Biochemist: This site asks a binder to cover a hydrophobic loop, satisfy its exposed backbone and accommodate the arginines nearby. The target is a Peptidase A2 domain-containing protein from Cyanophyceae, and the binder is a nanobody.

Target sequence: MPPNATTRQQNGLPYLPITLRYQGQSVTVNGLLDTGAAINVLPYSLGQQLGLNWENKAPISQLAGNLAAFESRGVRLTGIVELFPACRLALAWTRNESVPLILGQVNFFQIFQVCFDGADQFFTLQPKF

Starting nanobody: QVQLVETGGGSVQAGDSLTLSCAASERIDNVLYMGWYRQVPGKEREPVAALKLDIGKANYADSVEGRFTISRDNAKNTMYLRMSSLKPEDTAVYYCAADYIRGDDDLYNYWGQGTQVTVSS

Folding the sequences together gives this model.
């Protein structure tokens, strides 16, 4: 077993338990690891729960796929995954409430090396130094 | 600038106990995370124990669960790793780490220099 965090996939999907923190507010949710997502995506209701203020955030104009129809704002949050040190996440906070928390190329996969094992339905994480 | 210093490493026999200490050079408020990693030469650094101060929870790697205990002295800038029932496979350099927030919600990560633990059979 490699010396890293191992998580079982849920219904064939790689959901990662992660705690998000903003200015003293925290929420623990499952984030979908999505190598096809260009950026991390934060659903509107989670941002509200963390106390983010929509009017005070800069719009993001470059989303793709099913997110392009919805307005988004750039936000930064602290992410805490299991045993690893806290990390800084950049996310598109979106009005689209039908998407999960999405962990994508910029910047989750820049922080963590992720290995997927489709045969045994798990994935492993290791922070990059 | 915050510095972390590990102490308490050494050579022991299988079954023995050791306690590692990690002292910060100054008082740190708003600490989110304190933890221990270890590294065997030629292998990647692996997590051992973590104390998530924002939610008050301690977590352990499966290989040390039930044998190691992480704790913090609230009156001092010191974190501890109490290691009992030590095994030869626990031989490694042990590093402490801390995350804290300063100023405008800026996150800082600090690592210590490491302390050697050697467990002989």
């Amino acid at each position: 077993m490699p010396p890293n965090a191992t998580t079982r996939q849920q219904n064939g999907l790689p959901y990662l338990p992660i705690t998000l923190r903003y200015q003293g507010q925290s929420v623990t949710v499952n984030g979908l690891l999505d190598t096809g997502a260009a950026i991390n995506v934060l659903p509107y209701s989670l941002g509200q729960q963390l106390g983010l203020n929509w009017e005070n955030k800069a719009p993001i104009s470059q989303l793709a796929g099913n997110l392009a129809a919805f307005e988004s704002r750039g936000v930064r949050l602290t992410g805490i995954v299991e045993l690893f040190p806290a990390c800084r996440l950049a996310l598109a906070w979106t009005r689209n409430e039908s998407v999960p928390l999405i962990l994508g190329q910029v910047n989750f996969f820049q922080i963590f090396q992720v290995c997927f094992d489709g045969a045994d339905q798990f994935f492993t994480l290791q922070p990059k130094f | 600038q915050v510095q972390l210093v590990e102490t308490g490493g050494g050579s022991v026999q299988a079954g023995d106990s050791l306690t590692l200490s990690c002292a910060a050079s100054e008082r740190i408020d708003n600490v989110l995370y304190m933890g221990w990693y270890r590294q065997v030469p030629g292998k990647e650094r692996e997590p051992v124990a973590a104390l998530k101060l924002d939610i008050g929870k301690a977590n352990y790697a499966d290989s040390v669960e039930g044998r190691f205990t992480i704790s913090r002295d609230n009156a001092k800038n010191t974190m501890y790793l109490r290691m009992s029932s030590l095994k030869p496979e626990d031989t490694a350099v042990y590093y402490c780490a801390a995350d804290y927030i300063r100023g405008d919600d800026d996150l800082y990560n600090y690592w210590g220099q490491g302390t050697q633990v050697t467990v002989s059979s």

Structural biologist: All structures and binding effects here are computed, so experiments might show something different. Numbering is sequential along each chain, with no antibody scheme. Mutations are always in the nanobody, and each variant is built on the best design so far, the template.

Biochemist: Is the variant with p.Asp54Tyr in CDR2 and p.Ile101Ala in CDR3 a tighter or a looser binder than the template?

Structural biologist: Looser, by prediction. Asp54 only grazes target Arg21, Ser26 and Ile80, and Ile101 just brushes that arginine. The variant has no reliable pose, and such faint contacts don't explain why.

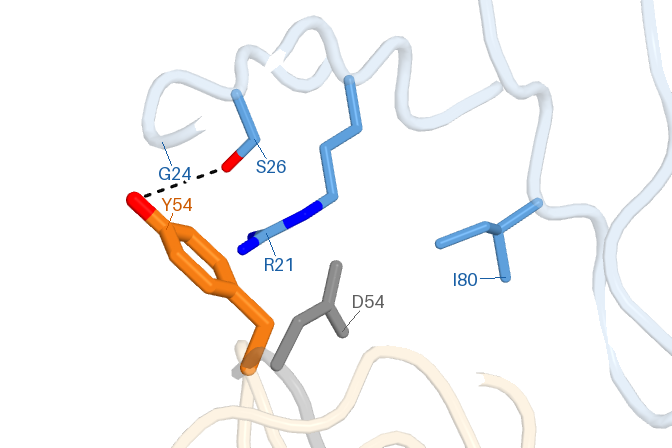
Close-up of p.Asp54Tyr, old side chain gray and new orange, with target Arg21, Ser26 and Ile80 in blue. Each close-up shows one of several predicted models, with close polar atoms joined by dashes; the text follows the consensus of the predictions, so the two can differ.

Biochemist: Would you label p.Tyr33Phe with p.Ile101Val a gain, a loss or neutral for binding?

Structural biologist: A predicted loss, with uncertain placement. In CDR1, Tyr33 lies against target Leu83, Phe84 and Pro85 and hydrogen-bonds to the Leu83 backbone. Phenylalanine lacks the hydroxyl and valine shortens position 101, but neither can be blamed separately.

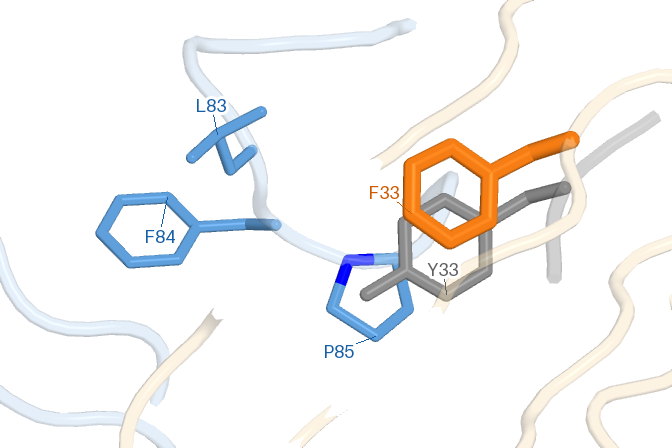
The p.Tyr33Phe mutation beside target Leu83, Phe84 and Pro85.

Biochemist: Do p.Leu32Phe and p.Asn109Tyr make a better binder?

Structural biologist: No, a poorer one is predicted, without a dependable pose. Leu32 in CDR1 rests on target Arg21, while Asn109 in CDR3 hydrogen-bonds to the backbone of target Ala86. A bulky phenol may be unable to replace that compact amide.

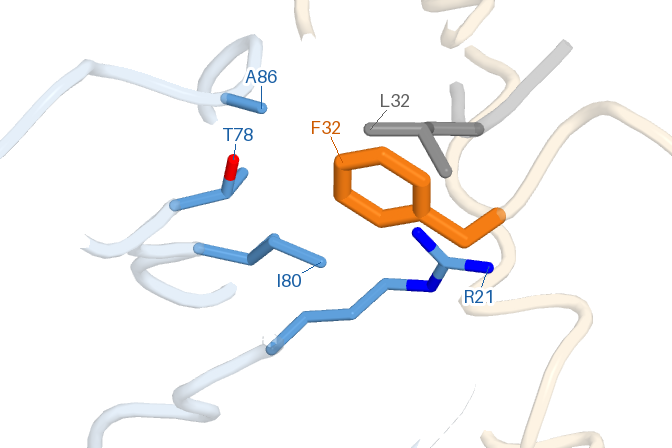
The p.Leu32Phe mutation with target Arg21, Thr78, Ile80 and Ala86.

Biochemist: Is binding tighter or looser with p.Asp99Tyr and p.Asp105Asn, both in CDR3?

Structural biologist: Looser in the model. Asp99 touches target Pro85 and Ala86, bonding to the latter's backbone, and Asp105 forms salt bridges with target Arg21 and Arg88. The new contacts are uncertain, but crowding at 99 or lost charge at 105 could matter.

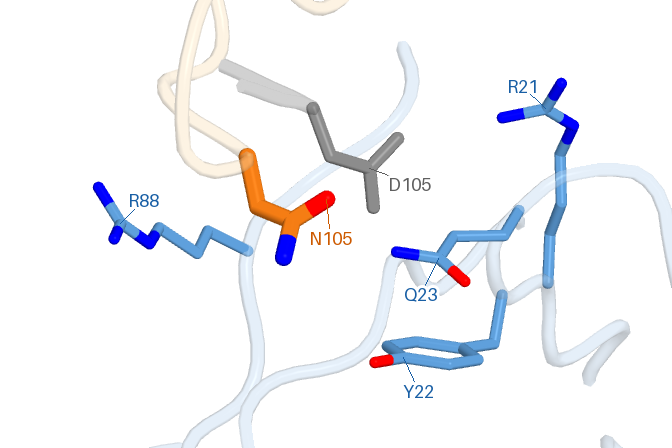
The p.Asp105Asn mutation with target Arg21, Gln23 and Arg88.

Biochemist: Gain, loss or neutral for p.Asp54Tyr with p.Asn109Ser?

Structural biologist: A computed loss, with no clear docking arrangement. Serine may be too short to keep Asn109's bond to target Ala86, although tyrosine's added bulk at 54 could also be responsible.

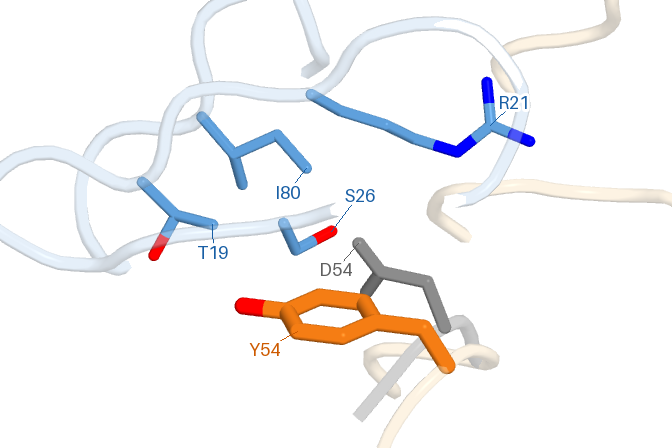
The p.Asp54Tyr mutation overlaid on the template's pose, near target Thr19, Arg21, Ser26 and Ile80.

Biochemist: Is the CDR2 variant with p.Ala50Gly and p.Asp54Met a better binder?

Structural biologist: No, it is predicted to be poorer, and its position is unresolved. Ala50 touches target Leu83, and glycine removes its methyl group while adding flexibility. Methionine removes a negative charge near target Arg21. Either change might hurt.

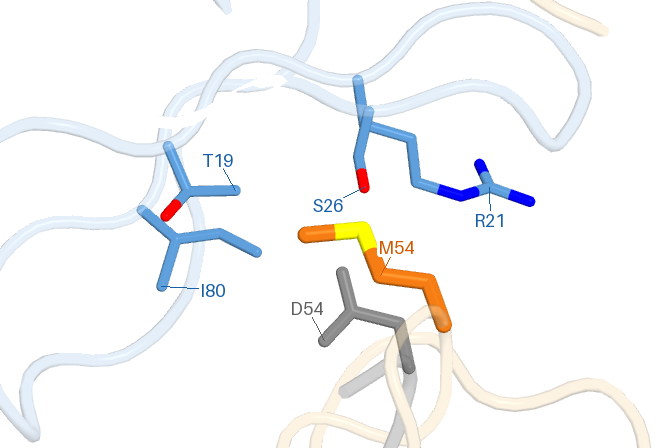
The p.Asp54Met mutation with target Thr19, Arg21, Ser26 and Ile80.

Biochemist: Do p.Leu32Phe and p.Asp99Val tighten or loosen binding?

Structural biologist: They are expected to loosen it. There is no trustworthy pose to show how phenylalanine meets target Arg21. Valine's side chain cannot hydrogen-bond, which may suit the backbone of target Ala86 badly.

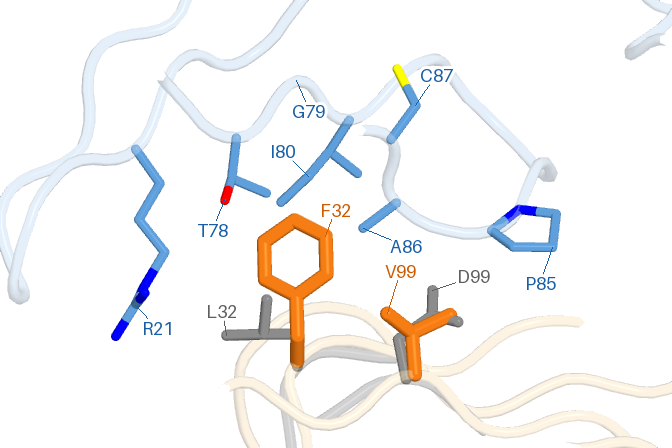
The p.Leu32Phe and p.Asp99Val mutations overlaid on the template's pose, near target Arg21, Ile80, Pro85 and Ala86.

Biochemist: How would you label p.Tyr33Phe with p.Asp105Pro?

Structural biologist: As a predicted loss, with the interface undefined. Besides its salt bridges, Asp105 hydrogen-bonds to target Arg88 through its own backbone. Proline removes the charge and the backbone NH and may distort CDR3, though I can't separate that from the change at 33.

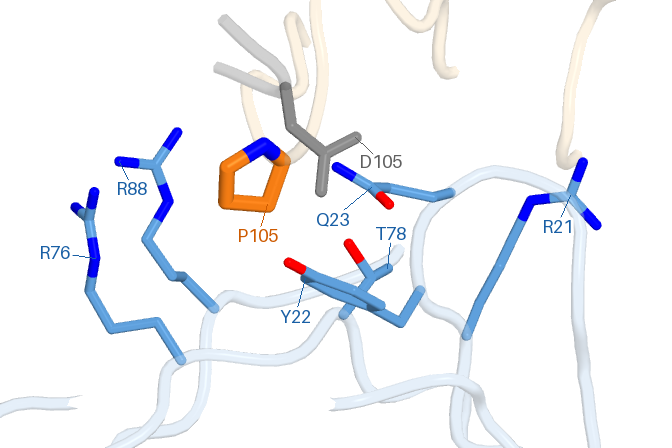
The p.Asp105Pro mutation with target Arg21, Gln23 and Arg88.

Biochemist: Does p.Tyr33Trp with p.Ala50Gly bind better than the template?

Structural biologist: No, it is modelled as poorer and finds no convincing pose. Both original residues touch target Leu83, so enlarging one and shrinking the other may spoil the fit around that leucine.

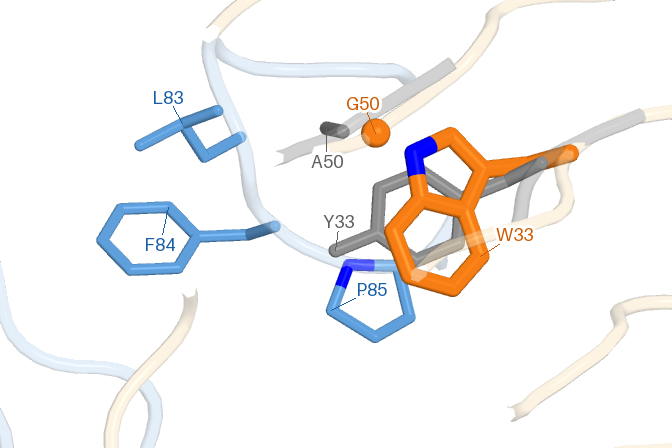
The p.Tyr33Trp and p.Ala50Gly mutations with target Leu83, Phe84 and Pro85.

Biochemist: Tighter or looser for p.Tyr33Trp with p.Asn59Trp?

Structural biologist: Looser, the prediction says. Asn59 in CDR2 also lies against target Leu83. Two indole rings might overcrowd that spot, but the variant's placement is too doubtful to show it.

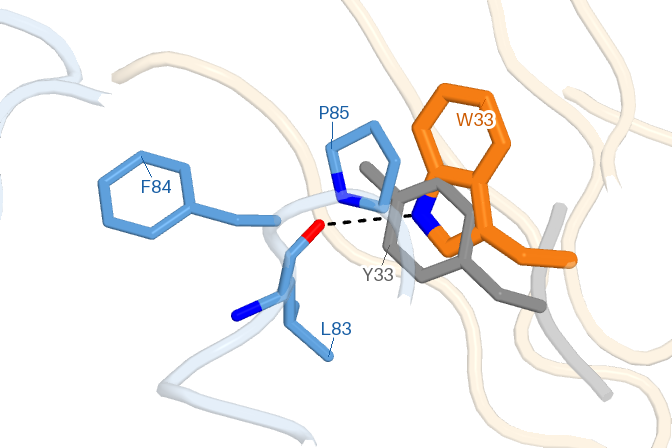
The p.Tyr33Trp mutation with target Leu83, Phe84 and Pro85.

Biochemist: Is p.Lys52Asp with p.Asp106Phe a gain, a loss or neutral?

Structural biologist: A modelled loss with no settled pose, so the starting nanobody remains the template. Lys52 in CDR2 contacts target Ile80 and Glu82 and bonds to the Glu82 backbone. Aspartate is shorter and may repel that glutamate. Asp106 in CDR3 has no steady target contact, leaving its role unexplained.

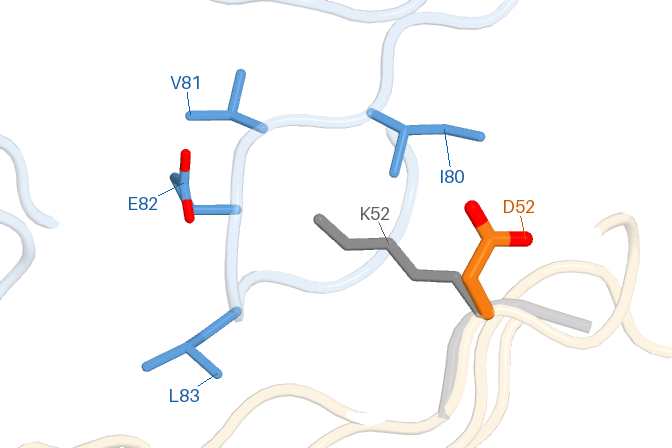
The p.Lys52Asp mutation overlaid on the template's pose, near target Ile80, Glu82 and Leu83.

Biochemist: Is the variant with p.Tyr33Phe and p.Asp99Ser a better binder?

Structural biologist: Yes, it is predicted to be far better, and it becomes the template. The pose shifts. Phe33 gives up the hydrogen bond but keeps target Leu83, Phe84 and Pro85 and adds Ile80. Ser99 leaves target Pro85 while still touching Ala86 and bonding to its backbone.

Elsewhere, binder Asp54 gains a hydrogen bond to target Ser26, binder Ile55 reaches target Thr19, and framework Tyr37 trades target Pro85 for Pro3. Binder Arg45 and Glu46 lose target Phe129 and Pro3, respectively. Since Phe33 fares worse with other partners, the small, neutral serine may be what lets it settle, but neither mutation is tested alone.

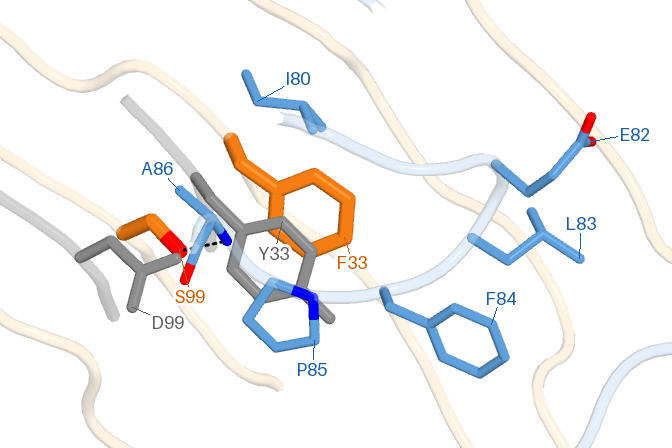
The p.Tyr33Phe and p.Asp99Ser mutations with target Ile80, Leu83, Phe84, Pro85 and Ala86.

Biochemist: Relative to this template, is p.Ala50Leu with p.Asp105Met tighter or looser?

Structural biologist: Far looser by prediction, with no credible pose. Leucine may be too large where Ala50 meets target Leu83, and methionine cannot keep Asp105's salt bridge with target Arg88.

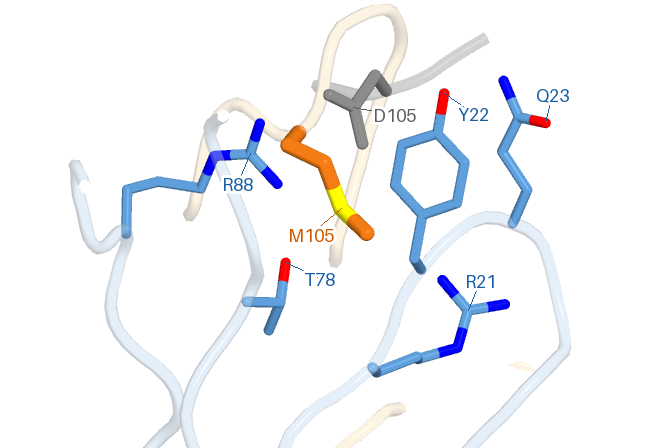
The p.Asp105Met mutation overlaid on the template's pose, near target Arg21, Gln23 and Arg88.

Biochemist: Gain, loss or neutral for p.Phe33Leu with p.Asn109Asp?

Structural biologist: A large predicted loss, and the new contacts can't be assigned. Leucine may cover target Ile80, Leu83, Phe84 and Pro85 less fully than the ring does. Aspartate lacks asparagine's donor group, which the bond to target Ala86 probably needs.

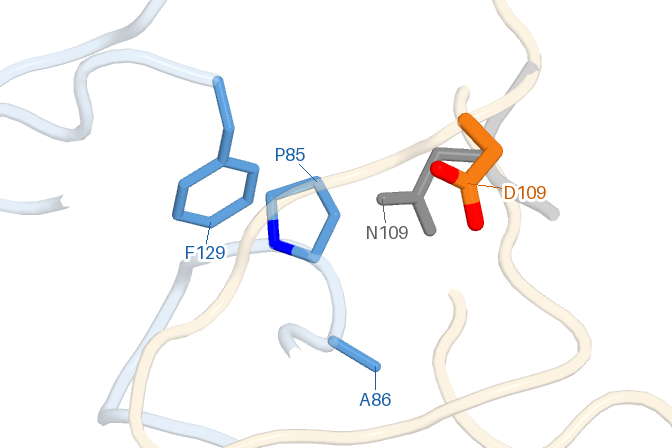
The p.Asn109Asp mutation overlaid on the template's pose, near target Pro85, Ala86 and Phe129.

Biochemist: Do p.Asp54Arg and p.Ser99Leu give a better binder?

Structural biologist: No, a far poorer one in the model, which cannot place it reliably. Arginine replaces the aspartate bonded to target Ser26 and may repel target Arg21. Leucine puts nonpolar bulk where serine bonds to target Ala86, plausibly another mismatch.

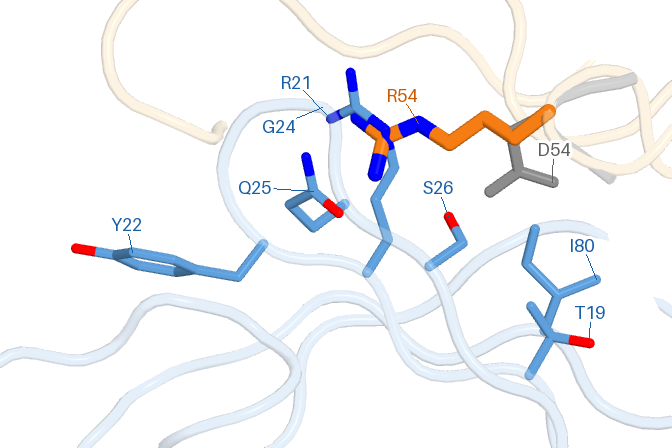
The p.Asp54Arg mutation overlaid on the template's pose, near target Thr19, Arg21 and Ser26.

Biochemist: Is p.Leu32Phe with p.Lys52Tyr tighter or looser?

Structural biologist: Neither; predicted affinity is about the same, so the template stays. Phe32 keeps target Arg21 and adds Thr78, Ile80 and Ala86. Tyr52 keeps target Ile80 and adds a bond to the Glu82 backbone, while the framework picks up target Pro85 and Asn4. However, binder Phe33, Ile55 and Ser99 lose their packing against target Leu83, Thr19 and Ala86, respectively. The changes appear to cancel.

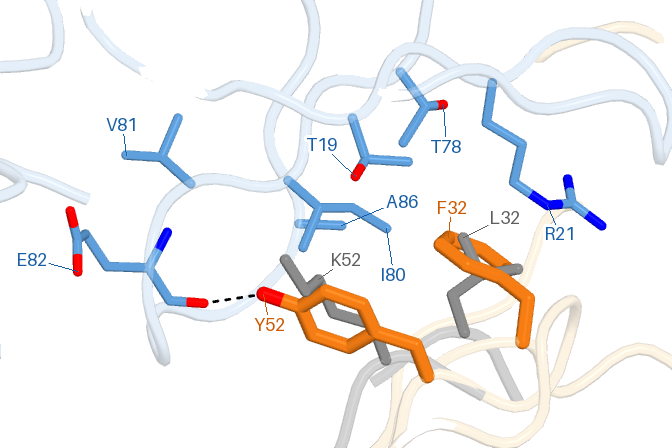
The p.Leu32Phe and p.Lys52Tyr mutations with target Arg21, Thr78, Ile80, Glu82 and Ala86.

Biochemist: Which label fits p.Ala58Thr with p.Leu107Val?

Structural biologist: A predicted gain, and both mutations join the template. In CDR3, Leu107 touches target Ala86, Cys87 and Arg88, and the shorter valine exchanges Cys87 for target Thr78. Framework Tyr37 regains target Pro85, while binder Glu44 packs against target Asn4 and binder Arg45 bonds to it backbone to backbone. Binder Asp105 loses its salt bridge to target Arg88, so that pairing seems dispensable. Position 58 in CDR2 has no stable target contact before or after, though it could act indirectly.

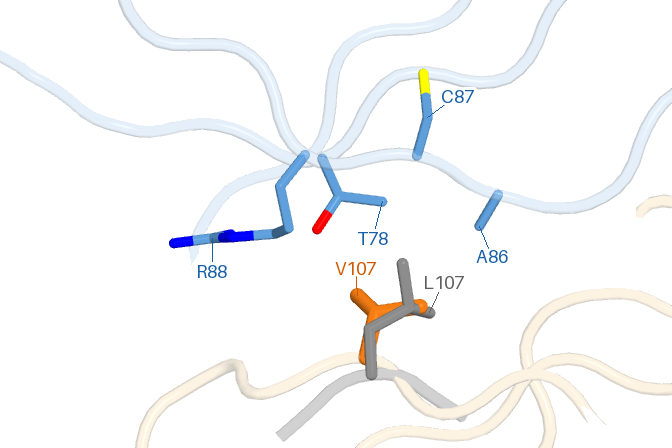
The p.Leu107Val mutation with target Thr78, Ala86, Cys87 and Arg88.

Biochemist: Is the variant with p.Leu32Ile and p.Lys52Gln a better binder than that?

Structural biologist: Yes, it is predicted to be better and becomes the template. Ile32 touches target Arg21 and Ile80, just as leucine does in the preceding template. Gln52 stays against target Ile80 but hydrogen-bonds to target Thr19 instead of the Glu82 backbone. Binder Arg45 loses target Met1. A neutral amide may suit the threonine and cost less to bury than lysine, but isoleucine's shape could contribute too.

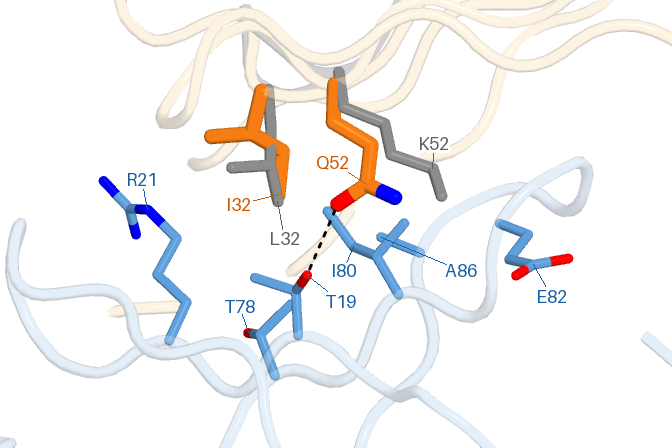
The p.Leu32Ile and p.Lys52Gln mutations with target Thr19, Arg21, Ile80 and Glu82.

Biochemist: Which design is best overall?

Structural biologist: This template, carrying p.Leu32Ile, p.Tyr33Phe, p.Lys52Gln, p.Ala58Thr, p.Asp99Ser and p.Leu107Val. It is predicted to bind far better than the starting nanobody, with a confidently modelled interface.

Final sequence: QVQLVETGGGSVQAGDSLTLSCAASERIDNVIFMGWYRQVPGKEREPVAALQLDIGKTNYADSVEGRFTISRDNAKNTMYLRMSSLKPEDTAVYYCAASYIRGDDDVYNYWGQGTQVTVSS

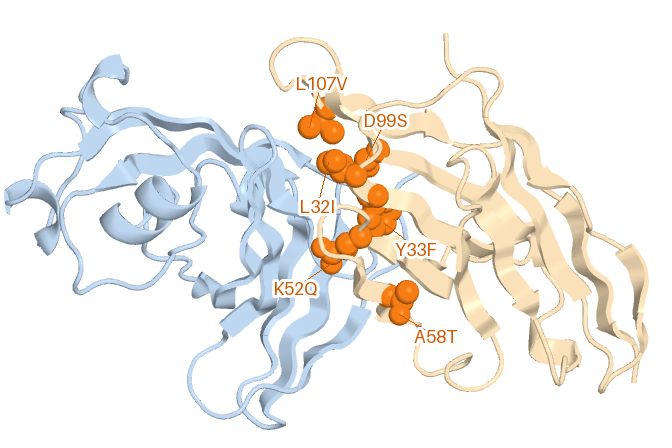
The whole final complex, with the target pale blue, the binder pale orange and side chains that differ from the start as orange spheres.

Biochemist: So what does this target want from a binder?

Structural biologist: The predictions favor hydrophobic cover for target Ile80 and the Leu83 to Pro85 stretch, centred on binder Phe33 and supported by Ile32, Tyr37, Pro47, Asn59 and a small Ala50. They favor compact, neutral hydrogen-bonding partners for the backbone of target Ala86, here Ser99 and Asn109, with a modest aliphatic side chain such as Val107 alongside.

The target's strand residues get polar partners: binder Gln52 bonds to Thr19, and binder Asp54 bonds to Ser26 and forms a salt bridge with Arg21. The framework contributes too, with Glu44 bonding to target Gln126, Arg45 to target Asn4, and Trp111 resting on target Pro3.

Because all mutations come in pairs, preferences at single positions remain inferences. With that caution, the predictions argue against bulky or nonpolar residues at 99, tryptophan or leucine at 33, an acid at 52, and replacing Ala50, Asp54 or Asn109. They also lean toward keeping Asp105, although the final contacts don't explain why.